# Shaping a minibinder against a bacterial CYTH domain-containing protein

The target is a bacterial CYTH domain-containing protein.

Target sequence: MLNYFCYTSYNIHSVKVMLKGNNKKRIEIELRSIFDKAKYDQLTSLLKKNARDLGSDDKDVFFFLLPKKVVKVVNNVSKKTAEIVIKLNRLGRGSSDFEEMEISIDPKDFDKAVRLFSDLNFSQIQIVYQKRHNFEYKGVSLALKYTNSWGYHLELEVLVSRKSQQKLAQEKIRKVAEELDVKIISEQKLTEFAKKIDLNYKKGIYTNK

Starting binder: MRSAPVQLAESVRELPPSPEGREFARNQIVAVEQRLRRMAASGNGDPETVRELRELLEALREYAA

In silico complex, binder last:
Amino acid sequence: MLNYFCYTSYNIHSVKVMLKGNNKKRIEIELRSIFDKAKYDQLTSLLKKNARDLGSDDKDVFFFLLPKKVVKVVNNVSKKTAEIVIKLNRLGRGSSDFEEMEISIDPKDFDKAVRLFSDLNFSQIQIVYQKRHNFEYKGVSLALKYTNSWGYHLELEVLVSRKSQQKLAQEKIRKVAEELDVKIISEQKLTEFAKKIDLNYKKGIYTNK
Amino acid sequence: MRSAPVQLAESVRELPPSPEGREFARNQIVAVEQRLRRMAASGNGDPETVRELRELLEALREYAA
């Protein structure tokens, strides 16, 4: 029995090791909180007052899914940029290890890029609407977000150079979460939530038979 | 050559009814509606893409009804 790789489930791990281009490594320590619109509005006001405001980062995204890779075509409406991103689960070192390749394109070519990939016989297509506002607060990168699949949520992230720094980075993140009065979702519960989202998309999957 | 929105619309029209399928359709409706609103506000939307997204939106709404 073959299962399709579901990008949502793959992308939720608290420790992500990414390779950008050839041989450039980044270790991202990321935790998430999910909440309602009322909390989202409260956090917007609080962070605009108390954090460094890094601006809006709204995106329209087309995801093109294959069994072990994801192509996404991204239009960053806020920054007036666009890109094609490929994420590959072929590093084989753990569930959070993946390779990412990016190509910048002219925003005028976003719809053309979507059309180009449409003809490549992908197993599933997902359309994503994203509102995003970025902040920095006490050494933690914050992305305050809404998406059509996740709803309202916050991503808290610290970049580190070594995986051994994970524990201290997570403690820093949890301290900020306490100050913001948001609840960090455990990796187990986040995995359950992502599988539910992936199951919903699985029922809408166009499969080539 | 068929675009991604048209391919998705065709797939949705052939999809058997299910609660999971309806939830998928509702989530896609949100994204398609917001994409169309952005394209209208910008004035730079490709007319062919707008027509295709509207066709997709109809298919999704019919399925989720």

All structures and outcomes here are computational predictions, and none is a laboratory measurement.

## The first and second helices

Q: Step 1 puts Q7E and L8P in the binder's first helix, and G21N and Q34K in its second. What happens?

A: The variant is predicted to bind far worse than the starting baseline. Gln7 originally hydrogen-bonds to the backbone of target Ser118, and Gln34 rests against target Tyr129; now the binder has no reliable placement. Proline may disrupt the helix, though no mutation is isolated.

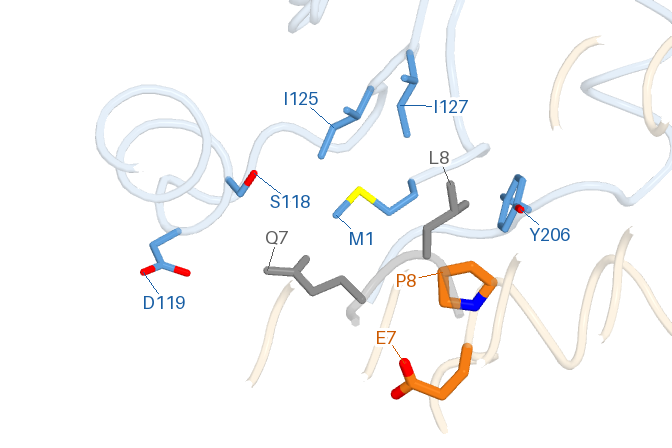
L8P and Q7E near target Ser118, Ile125 and Ile127, with old side chains gray, new ones orange and target residues blue. Here and below, any dashes link polar atoms that lie close in one sampled model; only those that persist from model to model count as bonds in the text.

Q: How does step 2 fare, with F24L, N27I and A31S in the second helix and T49E in the third?

A: This set is predicted to be very harmful, leaving the binding position uncertain. The original residues meet target Tyr201, Asn148, Ile127 and Arg115, respectively, so several patches are disturbed together.

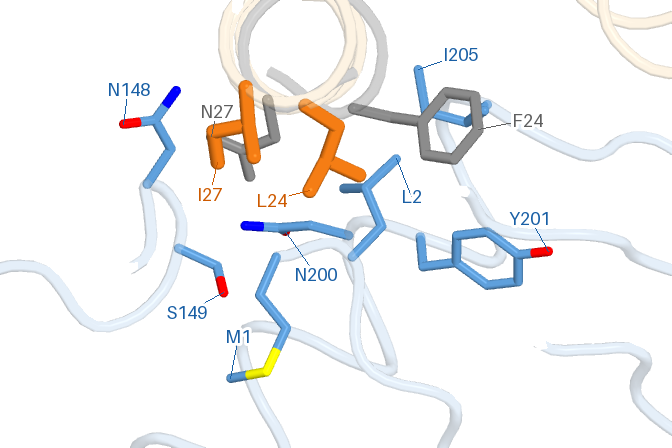
F24L and N27I near target Asn148, Tyr201 and Ile205.

Q: What does R38H, in the second helix, do in step 3?

A: It is predicted to be helpful and enters the baseline. Arginine's salt bridges to target Asp58 and Asp60 give way to a hydrogen bond with Asp60, while packing against target Val77 and Tyr129 persists. The compact ring may let the binder settle better: its Leu8 now lies against target Ile127, and its Ser11 bonds to the backbone of target Tyr206.

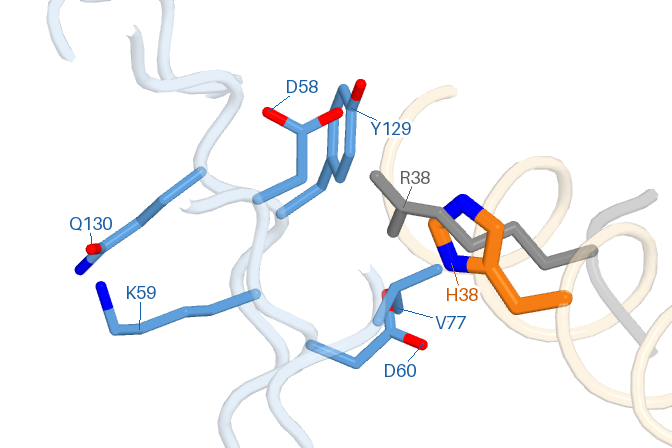
R38H among target Asp58, Asp60, Val77 and Tyr129.

Q: Step 4 shortens a first-helix side chain with E14D. What follows?

A: The mutation is predicted to be harmless but brings no gain, so the baseline stays. Neither acid makes lasting contact with the target.

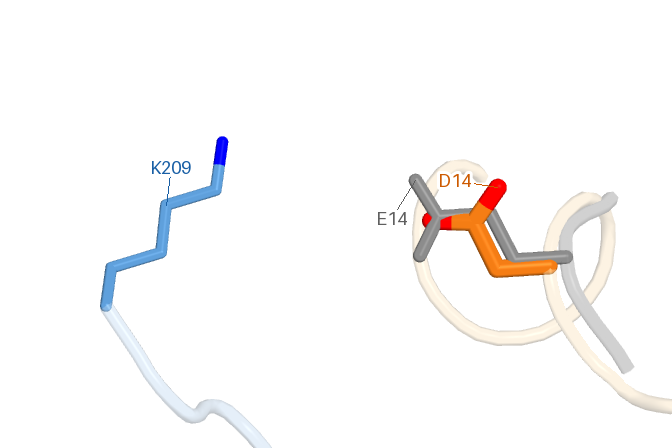
E14D with target Lys209.

Q: What about step 5, combining R2K and L15Y in loops with Q7F and Q28H in helices?

A: The design is predicted to bind far worse and cannot be placed with confidence. Phenylalanine cannot supply Gln7's side-chain hydrogen bond. Leu15's fit against target Gly204 and Gln28's bond to target Tyr201 may also suffer.

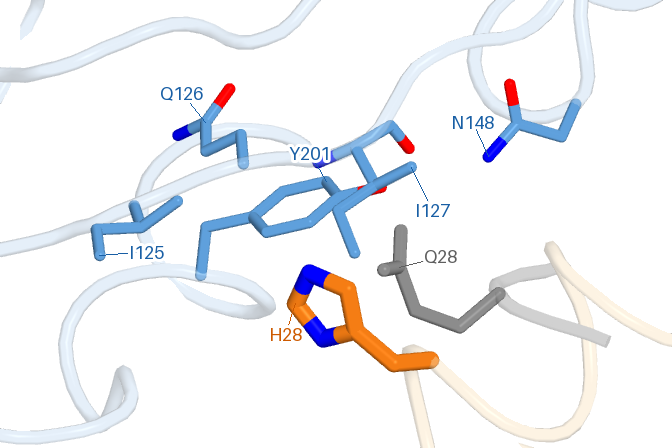
Q28H near target Ile127, Asn148 and Tyr201.

## Around target Tyr201, Ile127 and Asn148

Q: Step 6 pairs F24Y in the second helix with N44I in the following loop. What results?

A: The pair is predicted to be helpful, and both are carried forward. Tyr24 keeps phenylalanine's packing against target Tyr201 and Ile205, though not Gly204. Ile44 leans on target Lys108, which asparagine only grazed. Either mutation could be responsible.

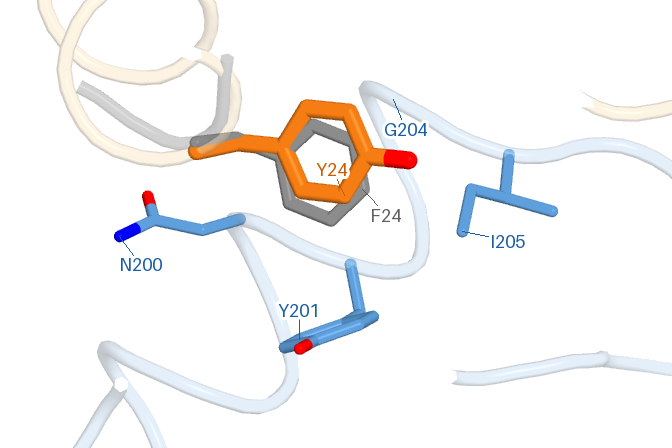
F24Y beside target Tyr201, Gly204 and Ile205.

Q: How does L8S, in the first helix, fare in step 7?

A: It is predicted to be very harmful. Leu8 nestles against target Ile127 and Ile205, whereas serine yields no dependable complex. A small polar group probably cannot cover this greasy patch.

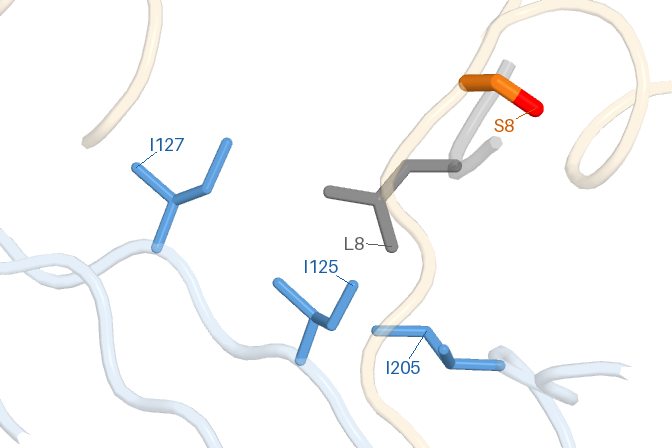
L8S laid onto the earlier pose, near target Ile125, Ile127 and Ile205.

Q: Step 8 brings N27S and V30E to the second helix. What is the effect?

A: The variant is predicted to bind worse and is dropped. Ser27 adds hydrogen bonds to target Asn148, and Glu30 bonds to target Tyr146, where valine only packed. However, binder Ala31 loses touch with Asn148. The new bonds may not repay the cost of stripping water from polar groups.

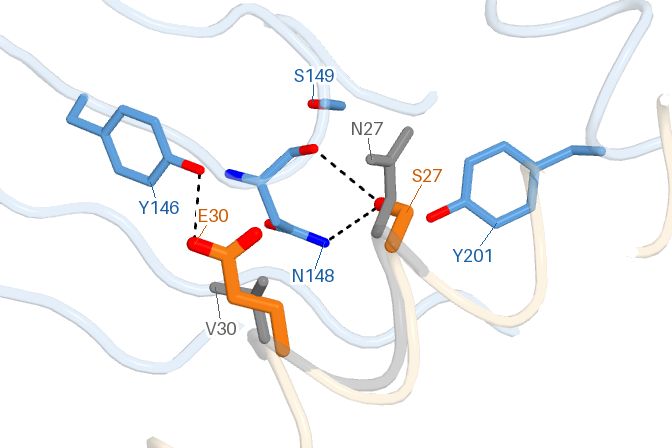
N27S and V30E near target Tyr146 and Asn148.

Q: What comes of spreading E14A, N27Q, T49S and A64L across the three helices in step 9?

A: Together they are predicted to be helpful, giving a new baseline. Gln27 keeps its backbone bond to target Asn148 and reaches the neighboring Ser149. Ser49, like threonine, touches target Asp111 and bonds to target Arg115. Ala14 only brushes the target and Leu64 has no steady contact, but credit cannot be assigned.

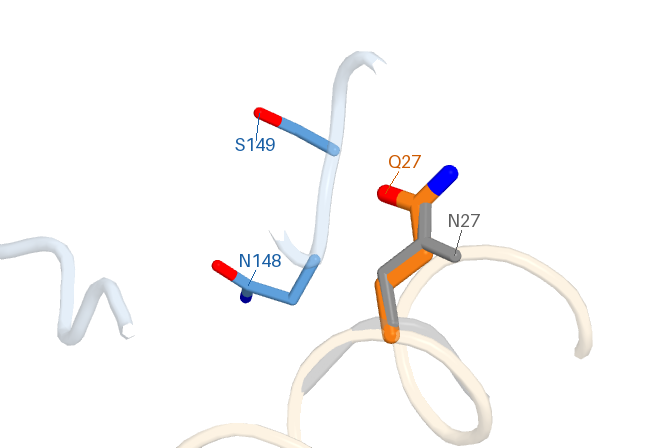
N27Q beside target Asn148 and Ser149.

## Around target Ser118 and Asp60

Q: Step 10 introduces M1Y and I44W in loops, with Q7H and E20L in helices. How does it compare?

A: It is predicted to bind far worse. The binder shifts: its residue 1 leaves target Arg115 and Asp119 for Lys80 and Pro107, and its residue 7 leaves target Ser118 for Lys108. Glu20's salt bridge to target Lys203 disappears, and Trp44 finds no steady partner. The new contacts apparently cannot replace the old.

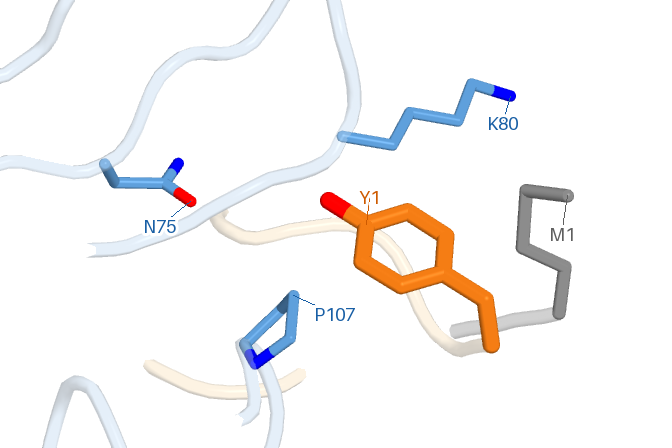
M1Y with the old binder laid onto the new pose, near target Asn75, Lys80 and Pro107.

Q: What do A31P and R35K in the second helix, plus S49G and L53F in the third, do in step 11?

A: They are predicted to be very harmful. Lys35 retains arginine's salt bridge to target Asp111 but loses target Asp60 and Phe110. Gly49 gives up the bond to target Arg115. Pro31 still touches target Ile127 but may strain the helix, and Phe53's packing against target Phe62 does not rescue the set.

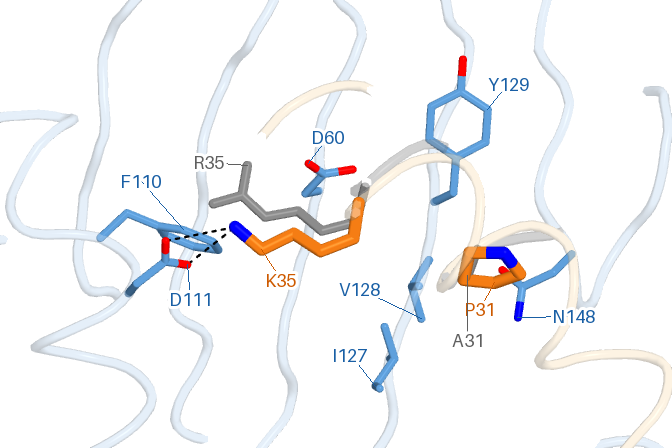
A31P and R35K near target Asp60, Phe110, Asp111 and Ile127.

Q: Step 12 makes only Q7S, in the first helix. What happens?

A: The design is predicted to bind worse. Serine seems too short to reach the backbone of target Ser118 as glutamine does. Binder Ala4 also loses its hold on target Phe62, Ser118 and Ile125, suggesting that Gln7 pins down this end of the helix.

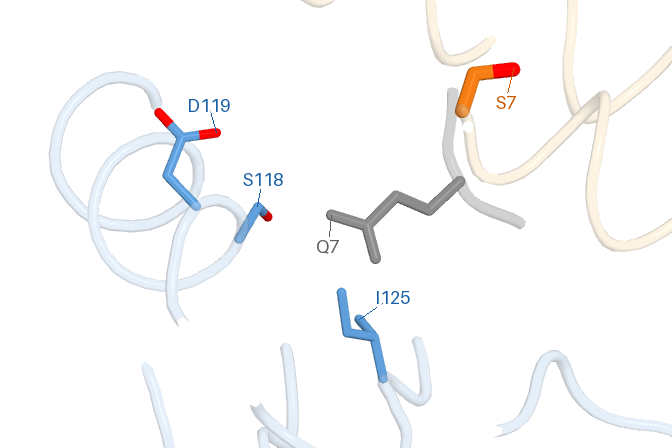
Q7S near target Ser118, Asp119 and Ile125.

## The second helix and its neighbors

Q: How does step 13 fare, with Q27T and M39A in the second helix, I44N in the loop and E58A in the third helix?

A: The variant is predicted to bind better and becomes the baseline. Thr27 preserves the backbone bond to target Asn148, and the restored Asn44 touches target Lys108 as isoleucine did. Neither alanine has a steady target partner. These contacts do not explain the gain.

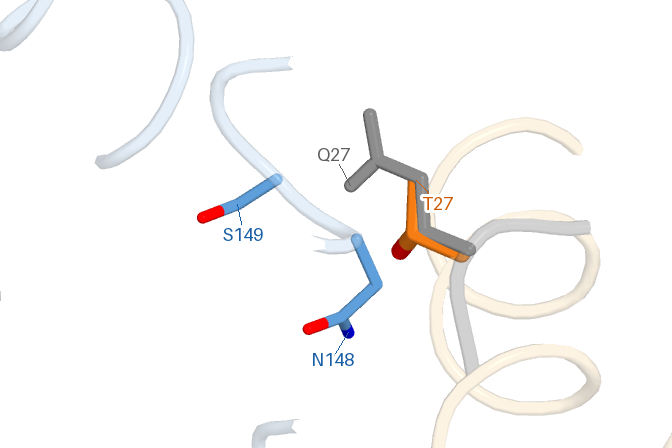
Q27T beside target Asn148 and Ser149.

Q: Step 14 alters all three helices with Q7R, L8V, A31K and E48M. What follows?

A: The combination is predicted to be very harmful, and no convincing arrangement emerges. Lysine may crowd Ala31's site against target Ile127 and Val128, while methionine cannot form Glu48's salt bridge to target Arg115. Binder positions 7 and 8 have also proved sensitive.

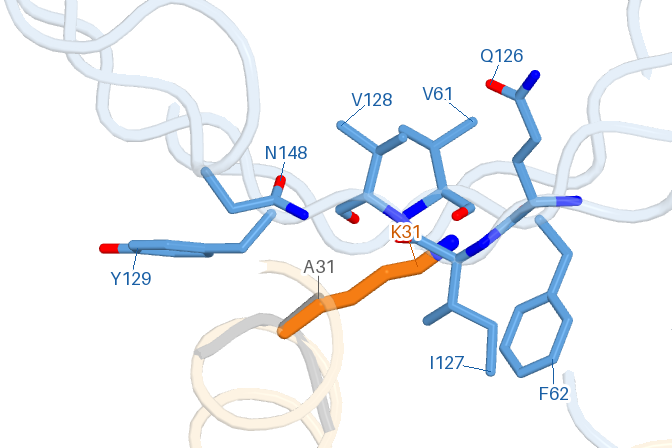
A31K laid onto the earlier pose, among target Ile127, Val128 and Tyr129.

Q: What does A31L do alone, midway along the second helix, in step 15?

A: This mutation is predicted to be very harmful. Alanine lies against target Ile127 and Val128, but with leucine the binder has no clear position. Both are hydrophobic, so lack of room is the likely cause.

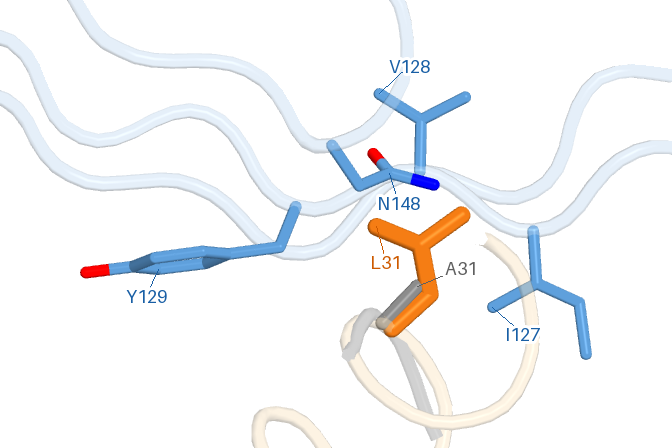
A31L laid onto the earlier pose, near target Ile127, Val128 and Asn148.

Q: Step 16 combines S3E and Q7E near the binder's N-terminus with Q34F and R35M in its second helix. What results?

A: It is predicted to bind far worse, with no trustworthy placement. Uncharged methionine cannot reproduce Arg35's salt bridges to target Asp60 and Asp111. Glutamate also cannot donate Gln7's hydrogen bond, so there are several plausible causes.

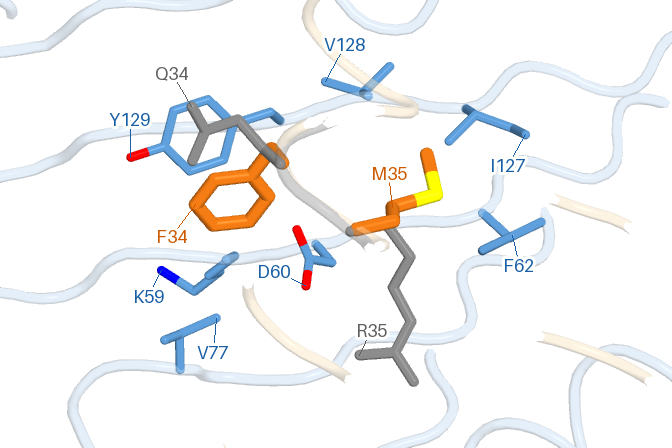
R35M and Q34F laid onto the earlier pose, near target Asp60, Phe62 and Tyr129.

Q: What about step 17, with Q28L, Q34F and H38R in the second helix and S49T in the third?

A: The set is predicted to be very harmful and is not kept. Leu28 touches target Ile127 but loses glutamine's bond to its backbone. Arg38 forms a salt bridge with target Asp60 but lacks histidine's contact with target Tyr129. Phe34 and Thr49 retain their predecessors' contacts, which points tentatively to the other two mutations.

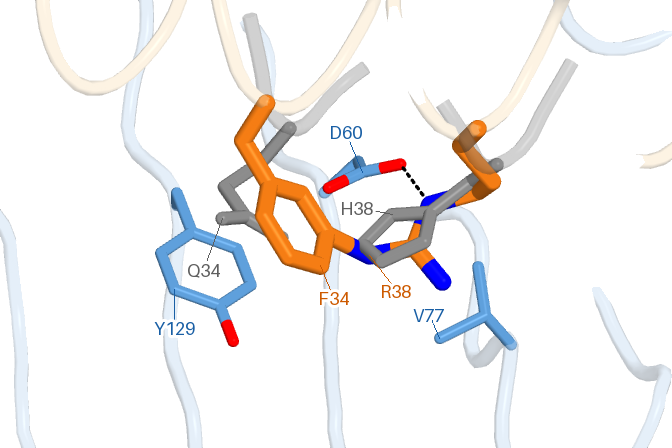
H38R and Q34F near target Asp60, Val77 and Tyr129.

## The whole interface

The best design comes from step 13 and is predicted to bind far better than the start. It carries E14A, F24Y, N27T, R38H, M39A, T49S, E58A and A64L.

Final binder: MRSAPVQLAESVRALPPSPEGREYARTQIVAVEQRLRHAAASGNGDPESVRELRELLAALREYLA

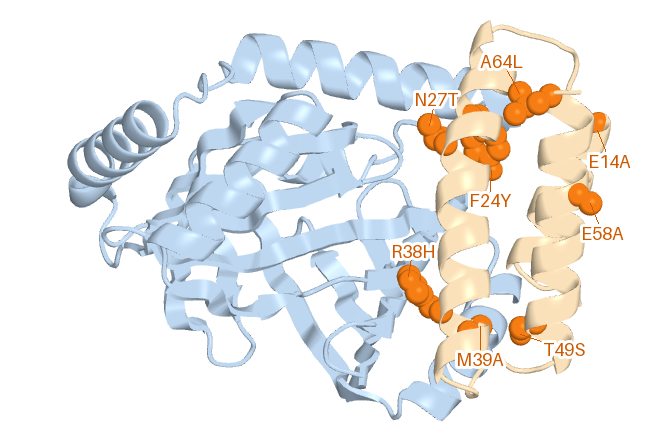
The final complex, with the target pale blue, the binder pale orange and side chains that differ from the start as orange spheres.

Single mutations give the clearest guidance. The predictions favor a binder with Gln7 to reach the backbone of target Ser118, hydrophobic Leu8 against target Ile127, small Ala31 against target Ile127 and Val128, and histidine over arginine at position 38, beside target Asp60 and Tyr129.

Less directly, they favor an aromatic residue at binder position 24 against target Tyr201, Gln28 bonding to the backbone of target Ile127, and Arg35 bridging target Asp60 and Asp111. The binder's acidic Asp46, Glu48 and Glu52, together with a hydroxyl at position 49, complement target Arg115. Binder position 27 accepts several polar side chains, perhaps because its backbone supplies the bond to target Asn148.

The predictions argue against serine at binder positions 7 or 8 and bulk at 31, and more tentatively against helical prolines or replacing Arg35. Extra hydrogen bonds or salt bridges alone do not ensure better predicted binding.